# A nanobody against the strands of a cupin protein

A lysine stood out on one strand of the target, a cupin domain-containing protein from Salipaludibacillus agaradhaerens, because three acidic side chains of the starting nanobody converged on it. All structures and binding changes described here were computed predictions, not laboratory measurements.

Target sequence: MLMEVAFKAGGIGESHSHLHEQISYCFKGKVAFHIDGETLRIHAGQSVVIPSHTEHGVTALEDNTLRDAFTPLRQELLNT

Starting nanobody: QVQLVESGGGLVQAGGTLKLSCAASGSISNAVLVAWYRQAPGKQRELVASIDSEDDTFYADSVKGRFTISKDNAENTLYLRMNSLKPEDTAVYYCKAIYPKRRRFVEYWGQGTQVTVSS

The two are predicted to dock like this:
């Protein structure tokens, strides 16, 4: 599943976690991610992987556009 | 908690210069972003300028070339030098800082300083 997200500079996304693994690609601008207690900065042309069940937040260092891809976790197949 | 206190506002004629300061009670070198915002009466608060922890700066188109943001990490102070002031720059100017704190980003705001530019 692909989503487009845009923040104005100085905007803050709430910290949360989810089941799906997420790849966030910075199409334009610059953002900071706070992933499981660590701060990572990405600018245009860079991406970050957010593992499943990992708390993360985002803030815009510049006006930006992110493209987020989510992959399903097949956890139930690992119980054998 | 971080407290931010703005100073340096006032009344100035068009074409004039002001320098705003924002003193932080905590380390601004730990902030991922520090910024100046402004709000004119009846309008939404807007970003004027920002500087991040990598010293990359951003300016709103309306102030680019006239305003300069800077910071002094040793003094925990953010500055905004405003040249060639216009009546349209009249607003309350706010300092903002964003910190990584445990599991989220947290923002702190100052109380604001009035800038009035007469024509």
């Amino acid at each position: 599943m692909l989503m487009e997200v845009a923040f104005k500079a100085g905007g803050i996304g709430e910290s949360h976690s989810h089941l799906h693994e997420q790849i966030s690609y910075c199409f334009k601008g610059k953002v900071a991610f706070h992933i499981d207690g660590e701060t990572l900065r990405i600018h245009a042309g860079q991406s970050v992987v957010i593992p499943s069940h990992t708390e993360h937040g985002v803030t815009a260092l510049e006006d930006n556009t992110l493209r987020d891809a989510f992959t399903p976790l097949r956890q139930e197949l690992l119980n054998t | 908690q971080v407290q931010l206190v703005e100073s340096g506002g006032g009344l100035v004629q068009a074409g004039g210069t002001l320098k705003l300061s924002c003193a932080a009670s905590g380390s601004i070198s730990n902030a991922v972003l520090v910024a100046w915002y402004r709000q004119a009466p009846g309008k939404q608060r807007e970003l004027v300028a920002s500087i991040d922890s990598e010293d990359d700066t951003f300016y709103a188109d309306s102030v680019k070339g006239r305003f300069t943001i800077s910071k002094d990490n040793a003094e925990n102070t953010l500055y905004l030098r405003m040249n060639s002031l216009k009546p349209e720059d009249t607003a309350v100017y706010y300092c903002k800082a964003i910190y990584p704190k445990r599991r989220r980003f947290v923002e702190y705001w100052g109380q604001g300083t009035q800038v009035t530019v007469s024509s």

Residues are numbered sequentially along each chain, not by an antibody scheme. The lysine was target K30, and its partners were binder D52, E54 and D56 in CDR2. CDR1 touched target L61, while CDR3 lay across target I12, H34 and T59.

## CDR2 beside target R41

The first variant, S53M, replaced a binder serine that hydrogen-bonded to target R41. Predicted binding was unchanged. The methionine lay against target T39, R41 and L61, and binder E54 gained a salt bridge to R41, so the new contacts may simply have offset the lost bond.

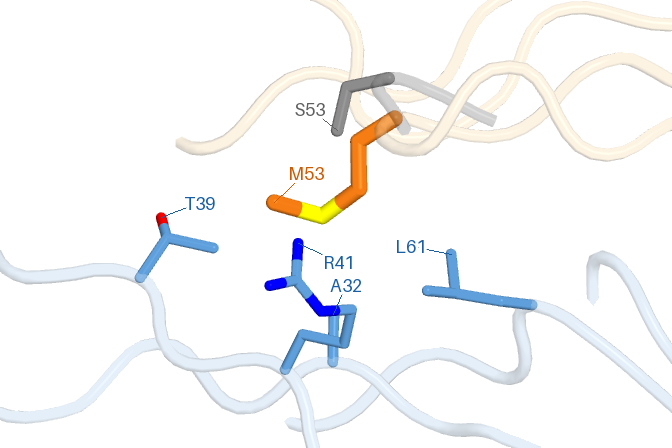
S53M near target T39, R41 and L61, with the old side chain gray, the new one orange and target residues blue. The close-ups each come from a single predicted structure, whose polar contacts are dashed; the discussion ignores those that don't recur across predictions.

## CDR3 along target S15 and H34

R104K changed an arginine that only grazed target S15 and H34. The variant ranked level with the start. Lysine kept the charge and made equally little contact.

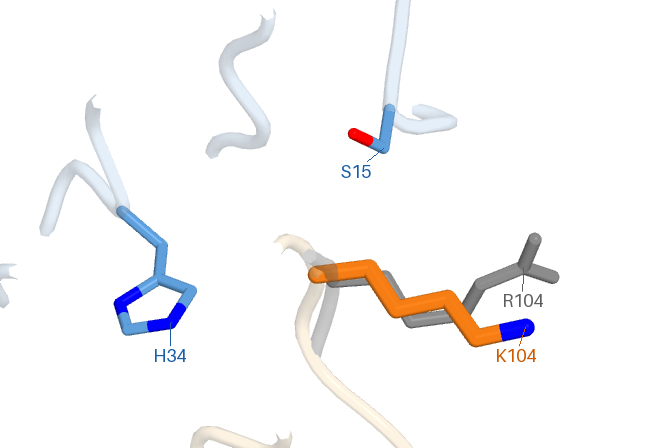
R104K beside target S15 and H34.

P100Y replaced a proline in marginal contact with target H34 and T39. Computed binding again held steady. The tyrosine met target S15 and H34 and hydrogen-bonded to S15, but CDR1 contacts shifted and binder D52 and E54 lost their salt bridges to target K30. Gains and losses probably cancelled.

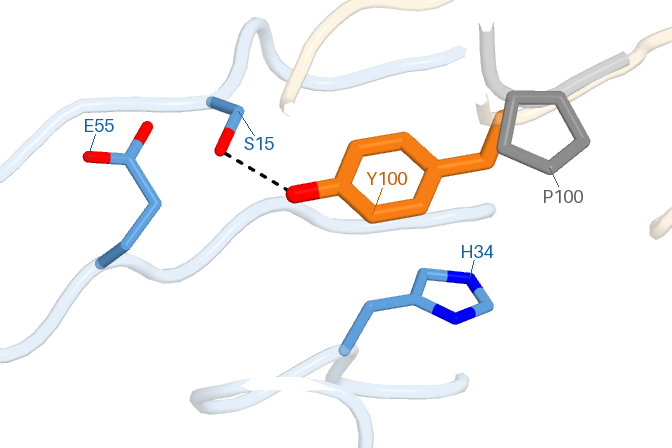
P100Y near target S15, H34 and E55, with the old binder laid onto the new pose.

R103T altered a residue that rested against target E55 and hydrogen-bonded through its backbone to target S15. Predicted binding improved, and this became the incumbent, the design on which further changes were made. Threonine kept both contacts and added a backbone-to-backbone hydrogen bond with target G57, suggesting that the loop now fitted the strand more closely.

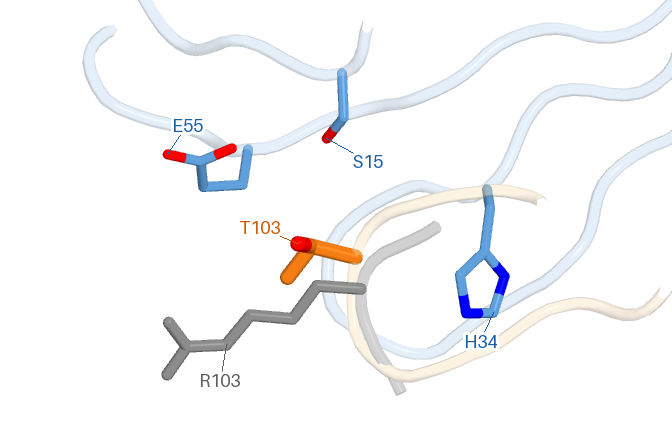
R103T with target S15, H34 and E55.

T103Y then exchanged that threonine, with its contacts to target S15, E55 and G57, for an aromatic residue. It ranked about the same, so threonine stayed. Tyrosine preserved all three contacts, which suggests that the backbone pairing mattered more here than a small side chain.

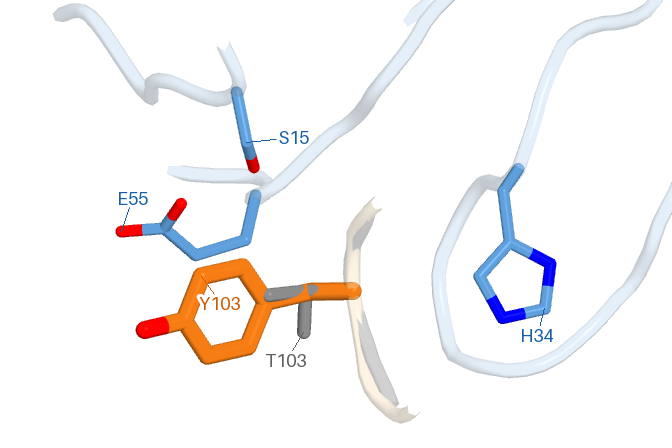
T103Y with target S15, H34 and E55.

F105L shrank a binder ring that touched target I12, A32, F33, H34, T39, G57, V58 and T59. Computed binding went down. Of those partners, leucine retained I12, H34, G57 and V58. A new backbone hydrogen bond to target S15 and gains at binder L33 and Y37 apparently did not repay the lost packing.

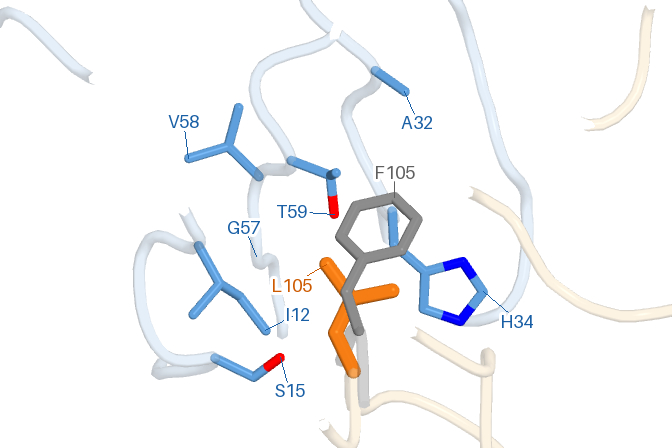
F105L among target I12, H34, G57, V58 and T59.

R102Q changed a residue whose backbone hydrogen-bonded to target H34. The change was expected neither to help nor to hurt. Glutamine made the same bond, as one might expect of a main-chain contact, and the incumbent kept its arginine.

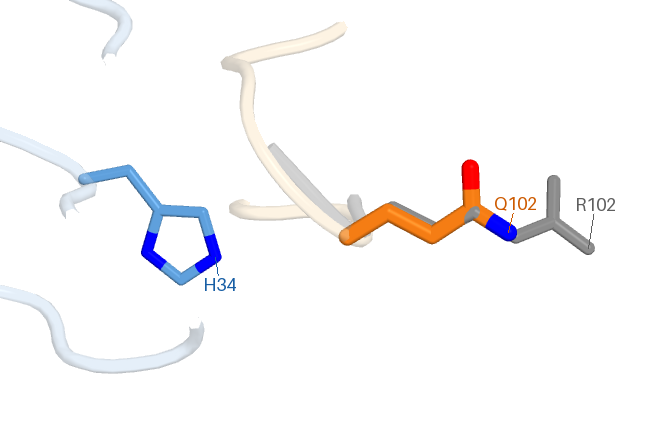
R102Q beside target H34.

## CDR1 and the base of CDR3, near target G10 and I12

L33F enlarged a CDR1 leucine that leaned on target L61. The variant was predicted to bind better and became the incumbent, now carrying L33F+R103T. Phenylalanine kept L61 and also reached target A9 and G10, small residues that leave room for a flat ring. Binder D52 gained contact with target L61, and binder E54 gained packing against target K30 and a hydrogen bond to target H43, so some benefit may have come through CDR2.

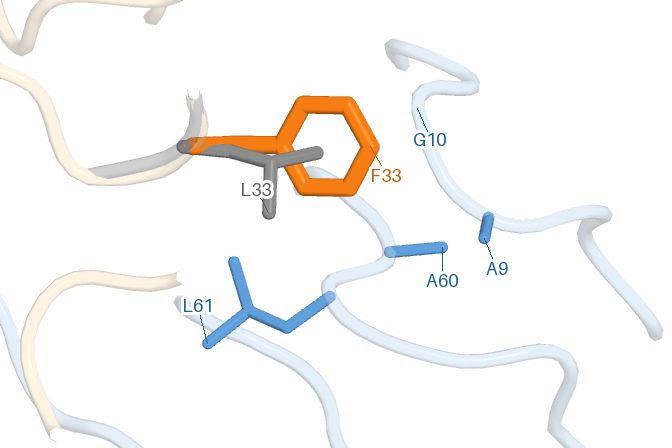
L33F with target A9, G10, A60 and L61.

E107D shortened a glutamate lying against target I12. Predicted binding was essentially unchanged, and glutamate was retained. Aspartate still reached I12 with the same charge, so the extra methylene seemed to matter little.

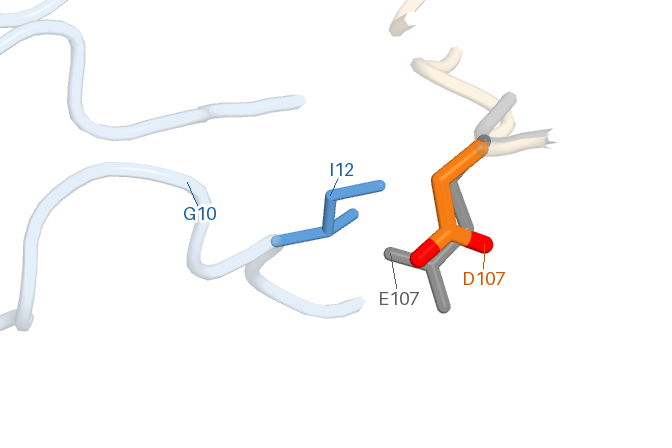
E107D near target G10 and I12.

K96F replaced a lysine that hydrogen-bonded to the backbone of target G10. Computed binding fell sharply. The ring touched target I12 but could not donate that bond, and packing was lost between binder E54 and target K30 and between binder T103 and target E55. The lysine probably helped position the nanobody as a whole.

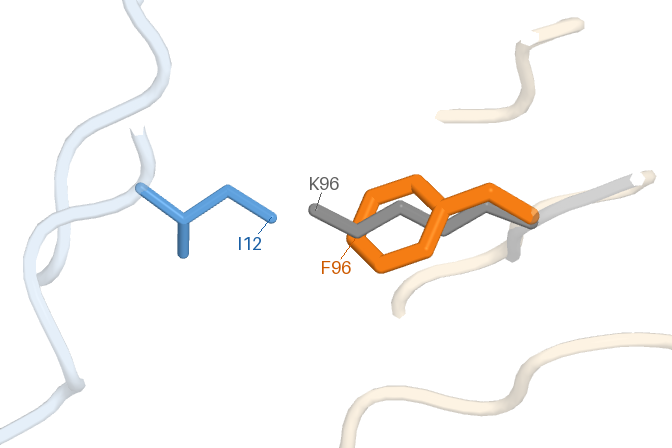
K96F beside target I12, with the old binder laid onto the new pose.

## CDR3 over target H34 and T59

F105N put a small amide in place of the ring that spanned the patch around target I12, H34 and T59. This variant ranked far lower. Asparagine touched I12 and H34 and hydrogen-bonded to T59, but the remaining packing disappeared, as did the bond from binder E54 to target H43. One polar bond was likely poor compensation for a broad nonpolar contact.

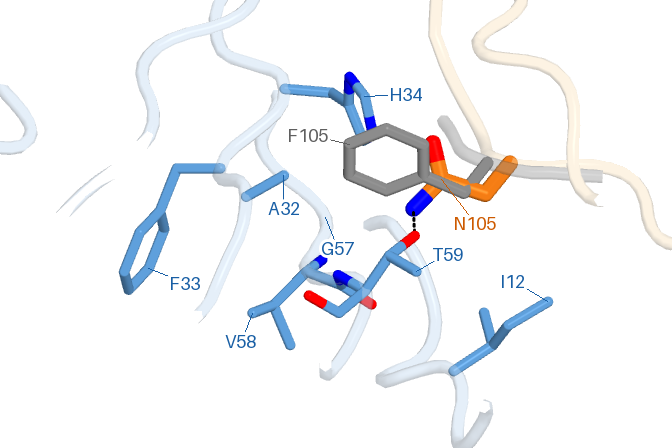
F105N among target I12, A32, F33, H34 and T59.

F105G removed the same ring from that patch and left no side chain at all. Computed binding went up, making L33F+R103T+F105G the incumbent. Glycine scarcely touched target I12, H34 and T59, but binder R102 gained both a backbone-to-backbone hydrogen bond and a salt bridge with target D36. Binder V32 moved from target L61 to T59, while binder E54 and P100 lost some packing.

The freed space, or glycine's flexibility, plausibly let the loop settle against D36. Leucine and asparagine had given up much of the ring's packing without gaining those bonds.

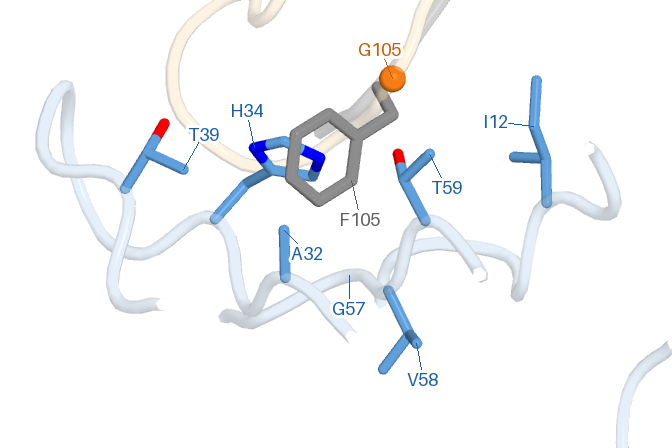
F105G among target I12, H34, T39 and T59.

## CDR2 around target K30

D52S changed an aspartate that formed a salt bridge with target K30 and touched target L61. Predicted binding was reduced. Serine lost the bridge and only brushed L61, and a new backbone bond between binder R102 and target I35 evidently did not make up the difference.

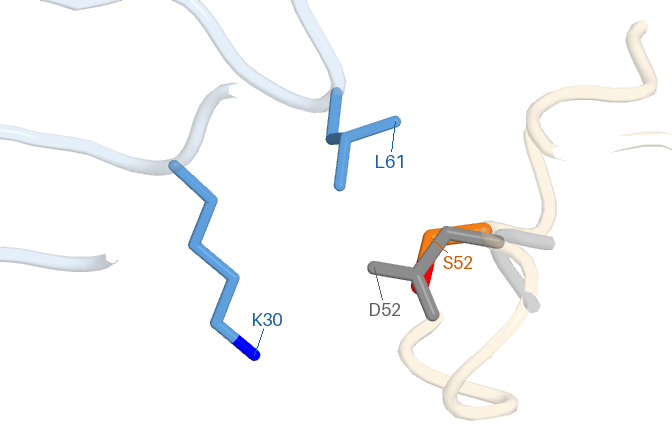
D52S with target K30 and L61.

D52I gave the same partner of target K30 and L61 a branched hydrophobic side chain. It was predicted to bind much worse. Isoleucine kept L61 but lost the bridge, binder E54 also lost its bridge to K30, and binder S53 and E54 both let go of target R41. Nonpolar bulk seemed to disturb the surrounding polar network as well as removing a charge.

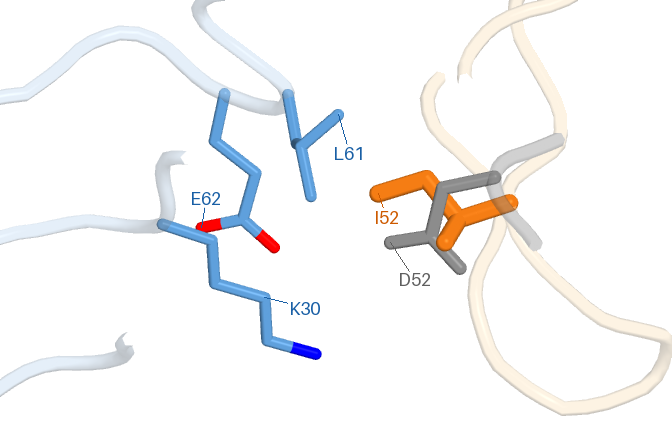
D52I with target K30, L61 and E62.

## CDR3 facing target I12, H34 and T59

G105E added an acidic side chain where glycine had hardly met target I12, H34 and T59. Computed binding dropped steeply. Glutamate contacted all three and hydrogen-bonded to H34 and T59. However, binder R102 lost its backbone bond to target D36, and binder T103 lost hydrogen bonds to target S15 and G57. Filling the space probably pushed the loop off those partners.

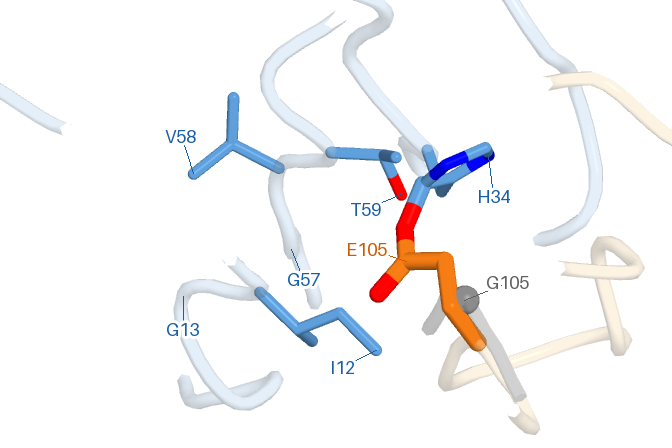
G105E among target I12, H34, G57 and T59.

G105Q placed the corresponding neutral amide at that lightly touching glycine. It too ranked far below the incumbent. Glutamine lay against target I12 and H34 and hydrogen-bonded to target T59 and the V58 backbone, and binder T103 picked up target I35. Yet the backbone bond from binder R102 to target D36 was again lost, so charge alone was unlikely to explain the glutamate result.

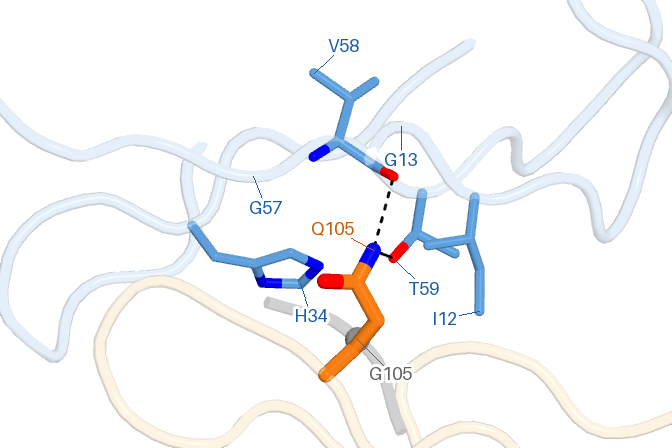
G105Q among target I12, H34, V58 and T59.

## The whole interface

The best design was L33F+R103T+F105G. It ranked far higher than the start, and its interface was predicted with confidence.

Final nanobody: QVQLVESGGGLVQAGGTLKLSCAASGSISNAVFVAWYRQAPGKQRELVASIDSEDDTFYADSVKGRFTISKDNAENTLYLRMNSLKPEDTAVYYCKAIYPKRTRGVEYWGQGTQVTVSS

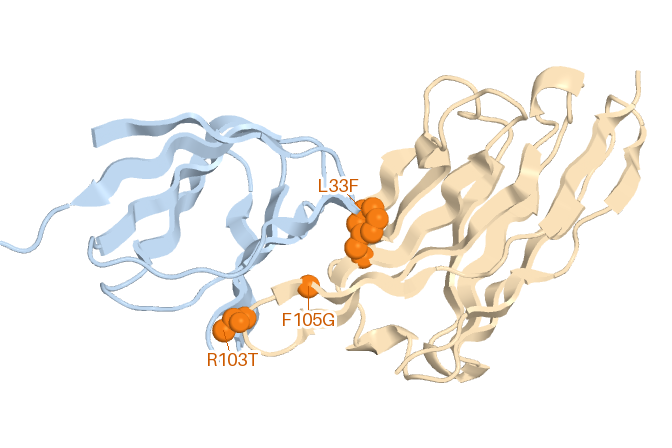
The final complex, with the target pale blue, the binder pale orange and side chains that differ from the start as orange spheres.

The predictions favored an acidic CDR2, with binder D52, E54 and D56 around target K30, although only D52 was varied. They also favored an aromatic ring at binder position 33, spanning target A9, G10 and L61, and lysine at binder position 96, bonded to the G10 backbone.

Along CDR3, they favored main-chain pairing, from binder R102 to target D36 and G37 and from binder position 103 to target G57. Threonine and tyrosine served about equally at 103. Position 105 did best as glycine, with phenylalanine the next choice. The single substitutions tried at binder positions 53, 100, 102, 104 and 107 made little difference, though 102 was tested before its salt bridge to target D36 appeared.

For predicted binding, the changes to avoid were removing the charge at binder position 52, trading K96 for a ring, and putting a mid-sized side chain, especially a polar one, at 105, even when it made hydrogen bonds of its own.